The binder covered a patch on a response regulator transcription factor from Burkholderiales, made up of one helix face, a neighbouring strand and the loop beyond it.

Target: MPPAYRIAVVESDDLMRQLIVQWLAEAGHTVTVAQPGTLAGLQVDLVIANVSSPRSAAPLVRRLKALQHVPLIVLSARLGRGQGTSAPLIGQLGAAAVLPKPFTHGELMQAVETAMG

Starting nanobody: QVQLVESGGGLVQAGGSLRLSCAASRRTSGIIPMAWFRQAPGKEREFVAKIFWLTGYITYGDSVKGRFTISRDKGKNTVYLQMDSLKPEDTAVYYCAAMVLEPSPGTEVKFNYWGQGTQVTVSS

Here is the predicted structure of the unmutated complex.
Amino acid sequence: MPPAYRIAVVESDDLMRQLIVQWLAEAGHTVTVAQPGTLAGLQVDLVIANVSSPRSAAPLVRRLKALQHVPLIVLSARLGRGQGTSAPLIGQLGAAAVLPKPFTHGELMQAVETAMG
Amino acid sequence: QVQLVESGGGLVQAGGSLRLSCAASRRTSGIIPMAWFRQAPGKEREFVAKIFWLTGYITYGDSVKGRFTISRDKGKNTVYLQMDSLKPEDTAVYYCAAMVLEPSPGTEVKFNYWGQGTQVTVSS
Repeated sequence: MPPAYRIAVVESDDLMRQLIVQWLAEAGHTVTVAQPGTLAGLQVDLVIANVSSPRSAAPLVRRLKALQHVPLIVLSARLGRGQGTSAPLIGQLGAAAVLPKPFTHGELMQAVETAMG
Repeated sequence: QVQLVESGGGLVQAGGSLRLSCAASRRTSGIIPMAWFRQAPGKEREFVAKIFWLTGYITYGDSVKGRFTISRDKGKNTVYLQMDSLKPEDTAVYYCAAMVLEPSPGTEVKFNYWGQGTQVTVSS
């Protein structure tokens, strides 16, 4: 019995959001599309959120602290593959992982498994 | 706002075949999967098959695996269910459903559009 998680997705780009939701639903997860302002009312196991800059992430981090112990995967177009700069962003956000855009289906699934332990 | 219209139901002898169709009433972006469910009298609604719109990934309910085939025609916004080797136990109303991603945040992604159903009756 593969585990199924309740996952909130925060992504404003329509095509990327549809793809992420498609892949997570295909894997059997329950998905809720959210914004930082709607996260506190949700009961989820994981948040996957796009962050365009560390400064724009502050509202998201505040909402995630209200959820207590919910891991965060950060999606970022500002980090290319092979850049070694994700550790400072993880530290600033308290994120479980950073997934640079573009990413594959397998990379998303691996990030979910890693975040959920 | 999305209407799903099923067709192709009817009466068939055991061992026979039927093909169901479900058309969305207009072009719809944001379809995650489309699916077939069925409900026999006095029973709970049962998952039959689904096909993910973007990737073509398919899953089947255990009771129909190997006998039913789901497919799609993206150009016609239509999903099909080919039902072979039909049994009296397959008698039910078959419903088409779609999980369509809405722009409204805070809403769980779920099967939010349903057809009216088409009757399939398999006689012994």

Residues are numbered sequentially along each chain, without an antibody scheme. All structures and effects here came from computational prediction, judged at the interface, and none was measured.

The binder's CDR1 and CDR2 loops lay against the target helix, around Val21, Gln22, Ala25 and Glu26, while CDR3 paired backbones with the target strand at Val31 and Val33. Each candidate carried binder mutations made on the reference, the best design up to that point.

With isoleucine 31 to glutamine, tyrosine 57 to serine and valine 109 to isoleucine, binding was expected to fall sharply. No reliable complex emerged. Binder Val109 had rested against target Val21 and Val31, so extra bulk there may have crowded the strand pairing, though serine also removed a ring from beside target Glu26.

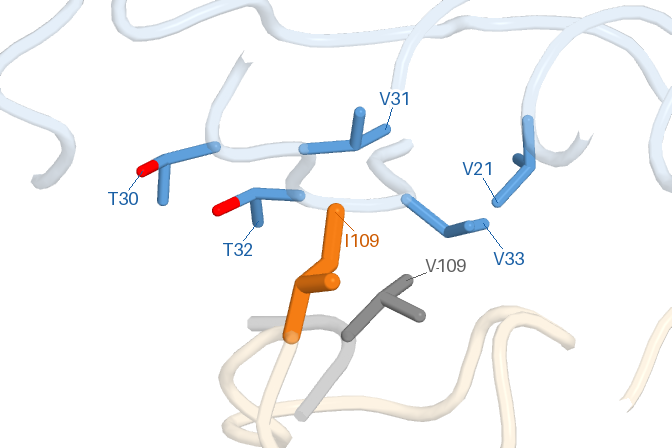
Valine 109 to isoleucine, overlaid on the reference pose, with the old side chain gray, the new one orange and target residues, including Val21 and Val31, blue. In every panel, a dashed line is a polar contact in that particular model; some don't hold up in repeat predictions, and the text doesn't count them.

The predicted effect of tyrosine 57 to asparagine and glutamate 108 to tyrosine was weaker binding. Binder Asn57 hydrogen-bonded to target Glu26, and Tyr108 spread from target Thr30 to Val31, Thr32 and the Gln43 backbone. Yet binder Pro105 left target Ala34 and Gln35, a loss that may have outweighed these additions.

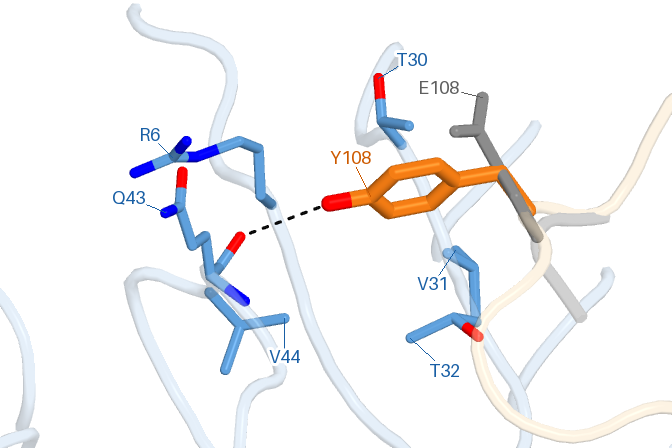
Glutamate 108 to tyrosine near target Thr30, Val31, Thr32 and Gln43.

Carrying isoleucine 31 to tyrosine, phenylalanine 52 to asparagine and glycine 106 to tyrosine, the binder was predicted to bind far worse. Its placement became uncertain. Binder Phe52 had covered target Gln22, Ala25 and Glu26, which a small polar group could hardly do, and replacing Gly106 may have strained the backbone bond to target Val33.

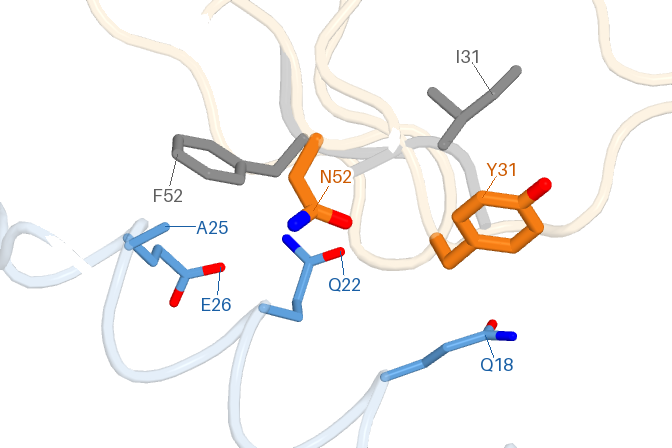
Isoleucine 31 to tyrosine and phenylalanine 52 to asparagine, overlaid on the reference pose near target Gln18, Gln22, Ala25 and Glu26.

Isoleucine 32 to serine with threonine 107 to leucine gave a much weaker predicted hit, with no dependable pose. Binder Thr107 had only grazed the target strand, whereas Ile32 had sat against target Val21 and Gln22. Losing that hydrophobic cover seemed the likelier cause.

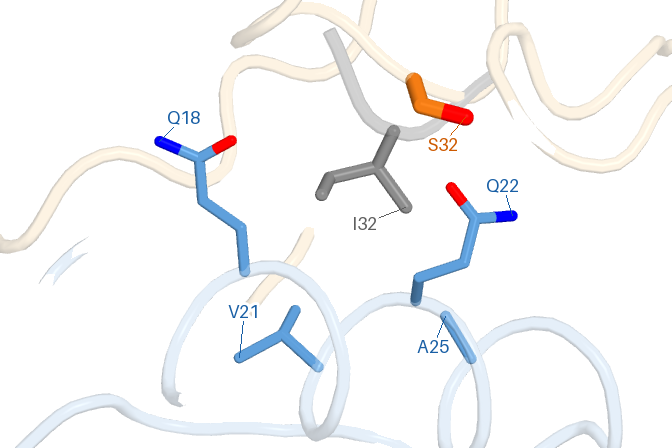
Isoleucine 32 to serine, overlaid on the reference pose near target Val21 and Gln22.

For glycine 30 to serine and isoleucine 32 to alanine, the predicted binding outlook was strongly negative. The binder again could not be placed reliably. Its Gly30 had merely brushed target Gln18, while alanine was probably too short to replace Ile32 against target Val21.

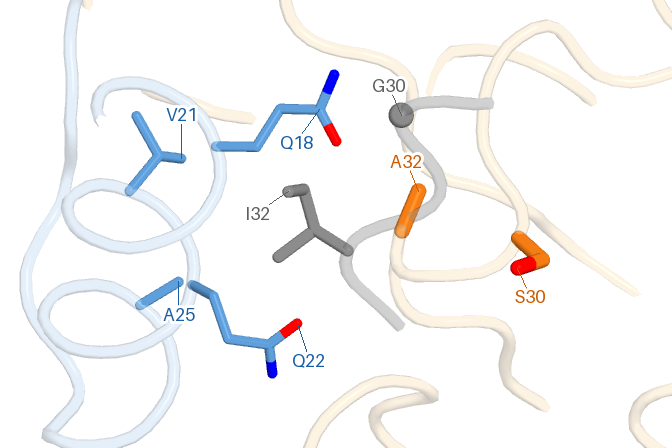
Isoleucine 32 to alanine and glycine 30 to serine, overlaid on the reference pose near target Gln18, Val21 and Gln22.

The modelled outcome of isoleucine 32 to valine and tyrosine 57 to glutamate was a loss of engagement. Binder Val32, one carbon shorter, kept target Gln22 but let go of Val21. Binder Glu57 still touched target Glu26, bringing like charges together. Either change could have been costly.

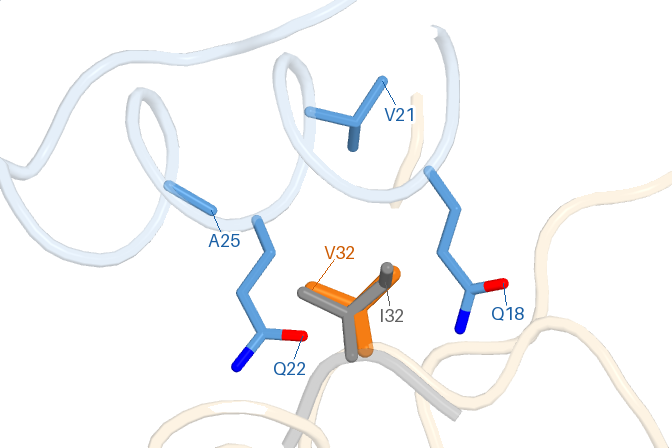
Isoleucine 32 to valine near target Val21 and Gln22.

Once isoleucine 32 became phenylalanine and phenylalanine 52 became isoleucine, binding was expected to drop steeply. No trustworthy arrangement was found. Both binder positions had met target Gln22, and swapping a branched chain with a flat ring preserved their hydrophobic character, suggesting that shape mattered too.

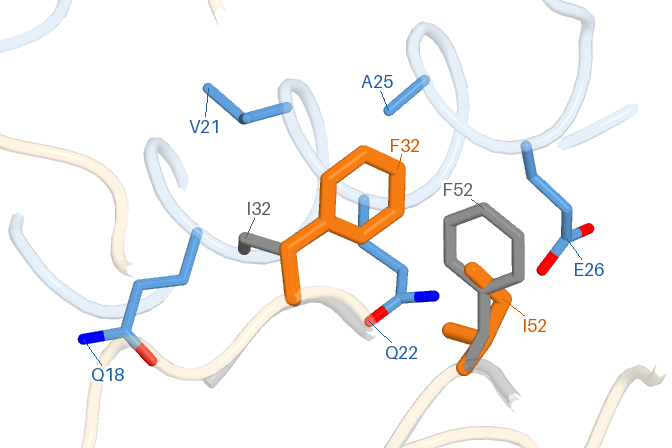
Isoleucine 32 to phenylalanine and phenylalanine 52 to isoleucine, overlaid on the reference pose near target Val21, Gln22, Ala25 and Glu26.

The predicted effect of isoleucine 31 to leucine and leucine 101 to isoleucine was stronger binding, and this candidate became the reference. Binder position 31 went from skimming target Gln22 to a backbone hydrogen bond with Gln18, and position 101 shifted from target Gln18 to Val21, a natural partner for isoleucine. Binder Thr107 gained a backbone bond to target Val33, though Pro105 and Val109 each lost some packing. The Gln18 bond and Val21 contact had also appeared in candidates predicted to be weaker, so they could not alone explain the gain.

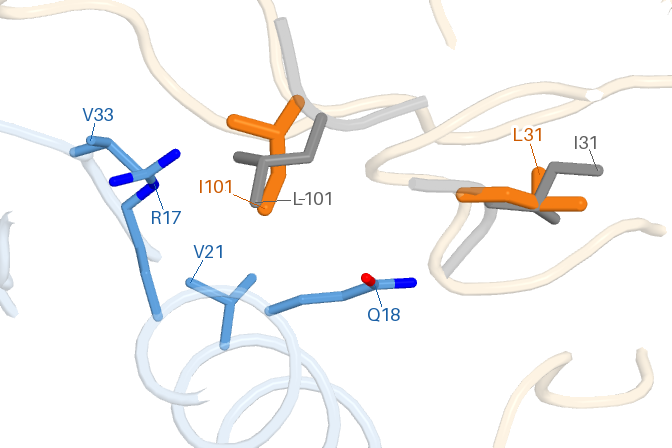
Leucine 101 to isoleucine and isoleucine 31 to leucine near target Gln18, Val21 and Val33.

Carrying proline 33 to alanine, tyrosine 57 to phenylalanine and threonine 107 to valine, the binder was predicted to bind better, and all three were kept. Binder position 33 made no steady contact before or after, and Phe57 stayed against target Glu26 without the hydroxyl. Binder Val107 gave up the backbone bond to target Val33, but Pro105 regained target Ala34 and Val109 regained Val31. CDR3 may simply have settled better.

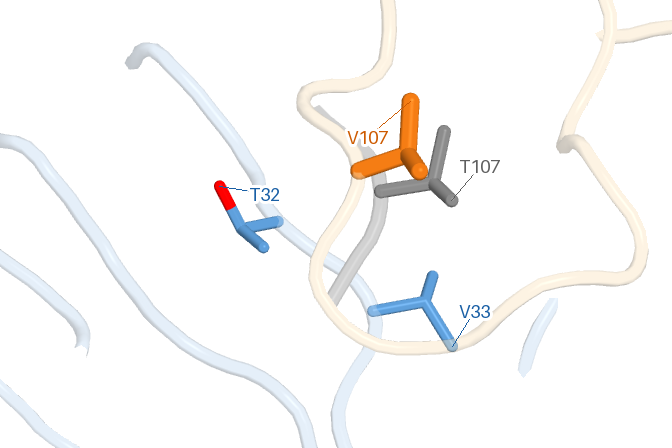
Threonine 107 to valine near target Thr32 and Val33.

Isoleucine 32 to methionine with leucine 54 to tyrosine made a far weaker hit in the prediction, leaving the pose unresolved. Binder Leu54 had lain against target Leu19 and Gln22, with a backbone bond to the latter. Tyrosine may have been too large there, or flexible methionine a poor fit against target Val21.

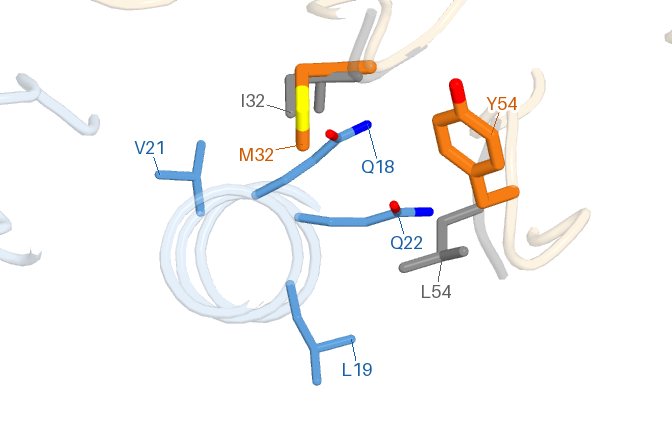
Isoleucine 32 to methionine and leucine 54 to tyrosine near target Leu19, Val21 and Gln22.

For threonine 55 to alanine and glutamate 108 to glycine, the computed outlook was very unfavourable, with no convincing complex. Alanine could not supply binder Thr55's hydrogen bond to target Glu26. Glycine removed the side chain that had touched target Thr30 and may have loosened CDR3.

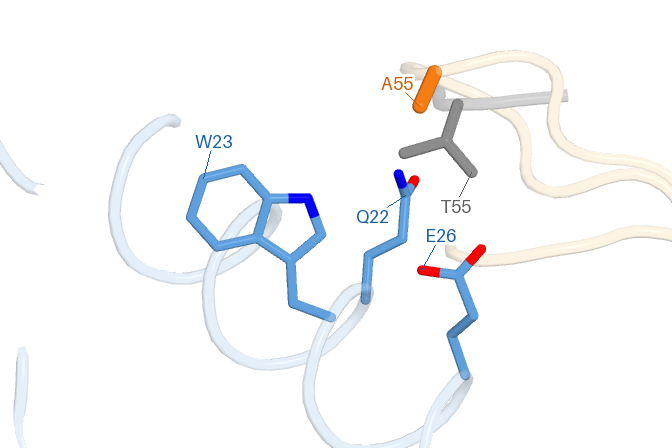
Threonine 55 to alanine near target Gln22, Trp23 and Glu26.

The predicted outcome of threonine 55 to serine and glutamate 102 to proline was improved engagement, making this the new reference. Binder Ser55 kept the hydrogen bond to target Glu26 while shedding threonine's packing, and Leu54 reached target Gln18. Binder position 102 had no steady contact in either form, so any benefit from proline was probably indirect, perhaps a stiffer loop.

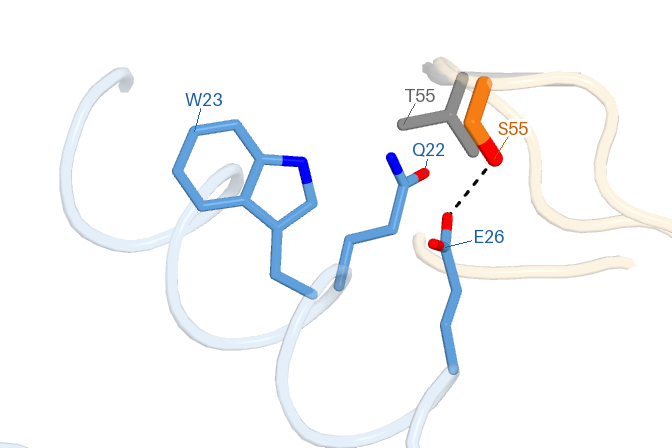
Threonine 55 to serine near target Gln22, Trp23 and Glu26.

With isoleucine 32 to alanine, serine 55 to threonine and methionine 99 to leucine, binding was expected to decrease greatly. The model gave no credible placement. Threonine had been tolerated at 55, and binder Met99 had no steady contact. Suspicion fell on losing Ile32, which by then touched target Gln18, Val21 and Gln22.

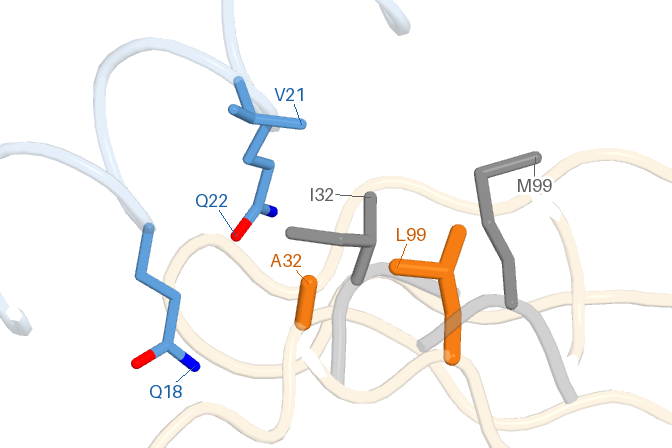
Isoleucine 32 to alanine and methionine 99 to leucine near target Gln18, Val21 and Gln22.

Phenylalanine 52 to tyrosine and serine 55 to histidine were predicted to weaken binding. Binder Tyr52 kept the ring's contacts with target Gln22, Ala25 and Glu26. His55, however, leaned on target Gln22 instead of bonding to Glu26, and binder Leu31 lost its bond to target Gln18. The missing hydrogen bonds offered a plausible explanation.

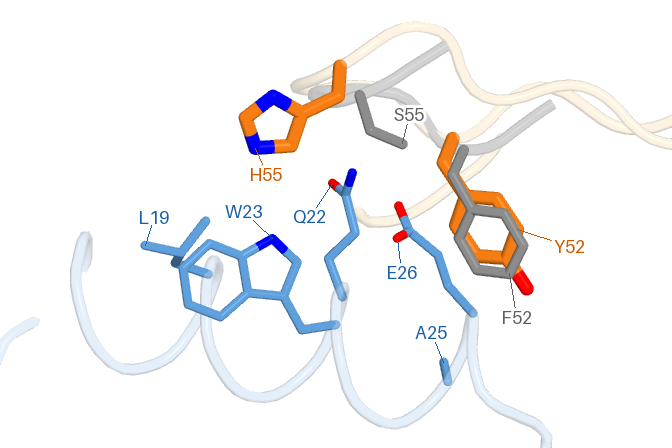
Phenylalanine 52 to tyrosine and serine 55 to histidine near target Gln22, Ala25 and Glu26.

Carrying isoleucine 101 to arginine and glutamate 108 to lysine, the binder was predicted to bind much worse and had no well-defined pose. Binder Ile101 had nestled among target Gln18, Val21 and Val33, a largely hydrophobic spot near Arg17 that probably suited a positive charge poorly. Lysine also reversed the charge beside target Thr30.

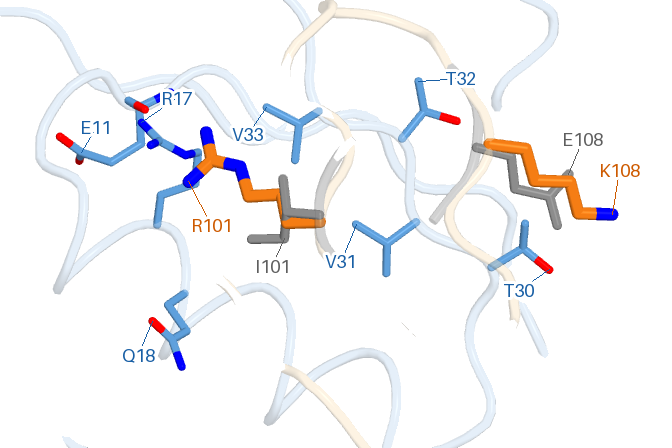
Isoleucine 101 to arginine and glutamate 108 to lysine, overlaid on the reference pose near target Arg17, Gln18, Thr30 and Val33.

The best design overall carried Leu31, Ala33, Ser55, Phe57, Ile101, Pro102 and Val107. It had a confidently modelled interface and was predicted to bind far better than the start.

Final nanobody: QVQLVESGGGLVQAGGSLRLSCAASRRTSGLIAMAWFRQAPGKEREFVAKIFWLSGFITYGDSVKGRFTISRDKGKNTVYLQMDSLKPEDTAVYYCAAMVIPPSPGVEVKFNYWGQGTQVTVSS

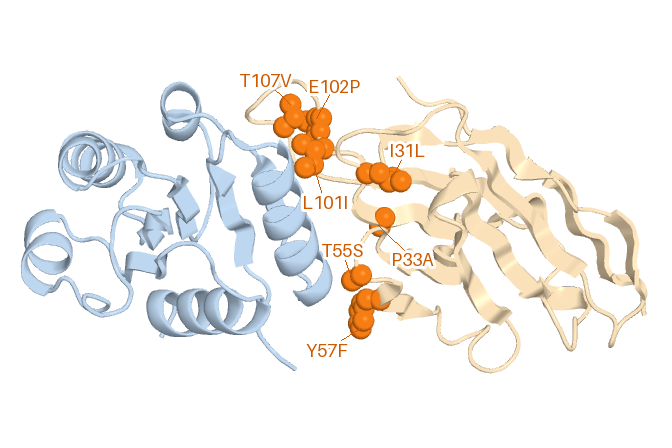
The whole final complex, with the target pale blue, the binder pale orange and side chains that differ from the start as orange spheres.

Mutations always came in groups, so lessons about single positions remained inferences. The predictions favoured branched hydrophobic side chains around target Val21, supplied by binder Ile32, Ile101 and Val109; every candidate that replaced Ile32 fared worse. Along the target helix they favoured leucine at binder position 54, a ring at 52 over Gln22 and Ala25, and a small hydroxyl at 55 with a ring at 57 beside Glu26. Along the target strand they favoured keeping the backbone bonds from binder Gly106 and Val109, with Pro105 against the loop beyond. The changes to avoid were shrinking or reshaping position 32, placing charge in the valine patch or an acid beside target Glu26, and giving up the hydroxyl at 55.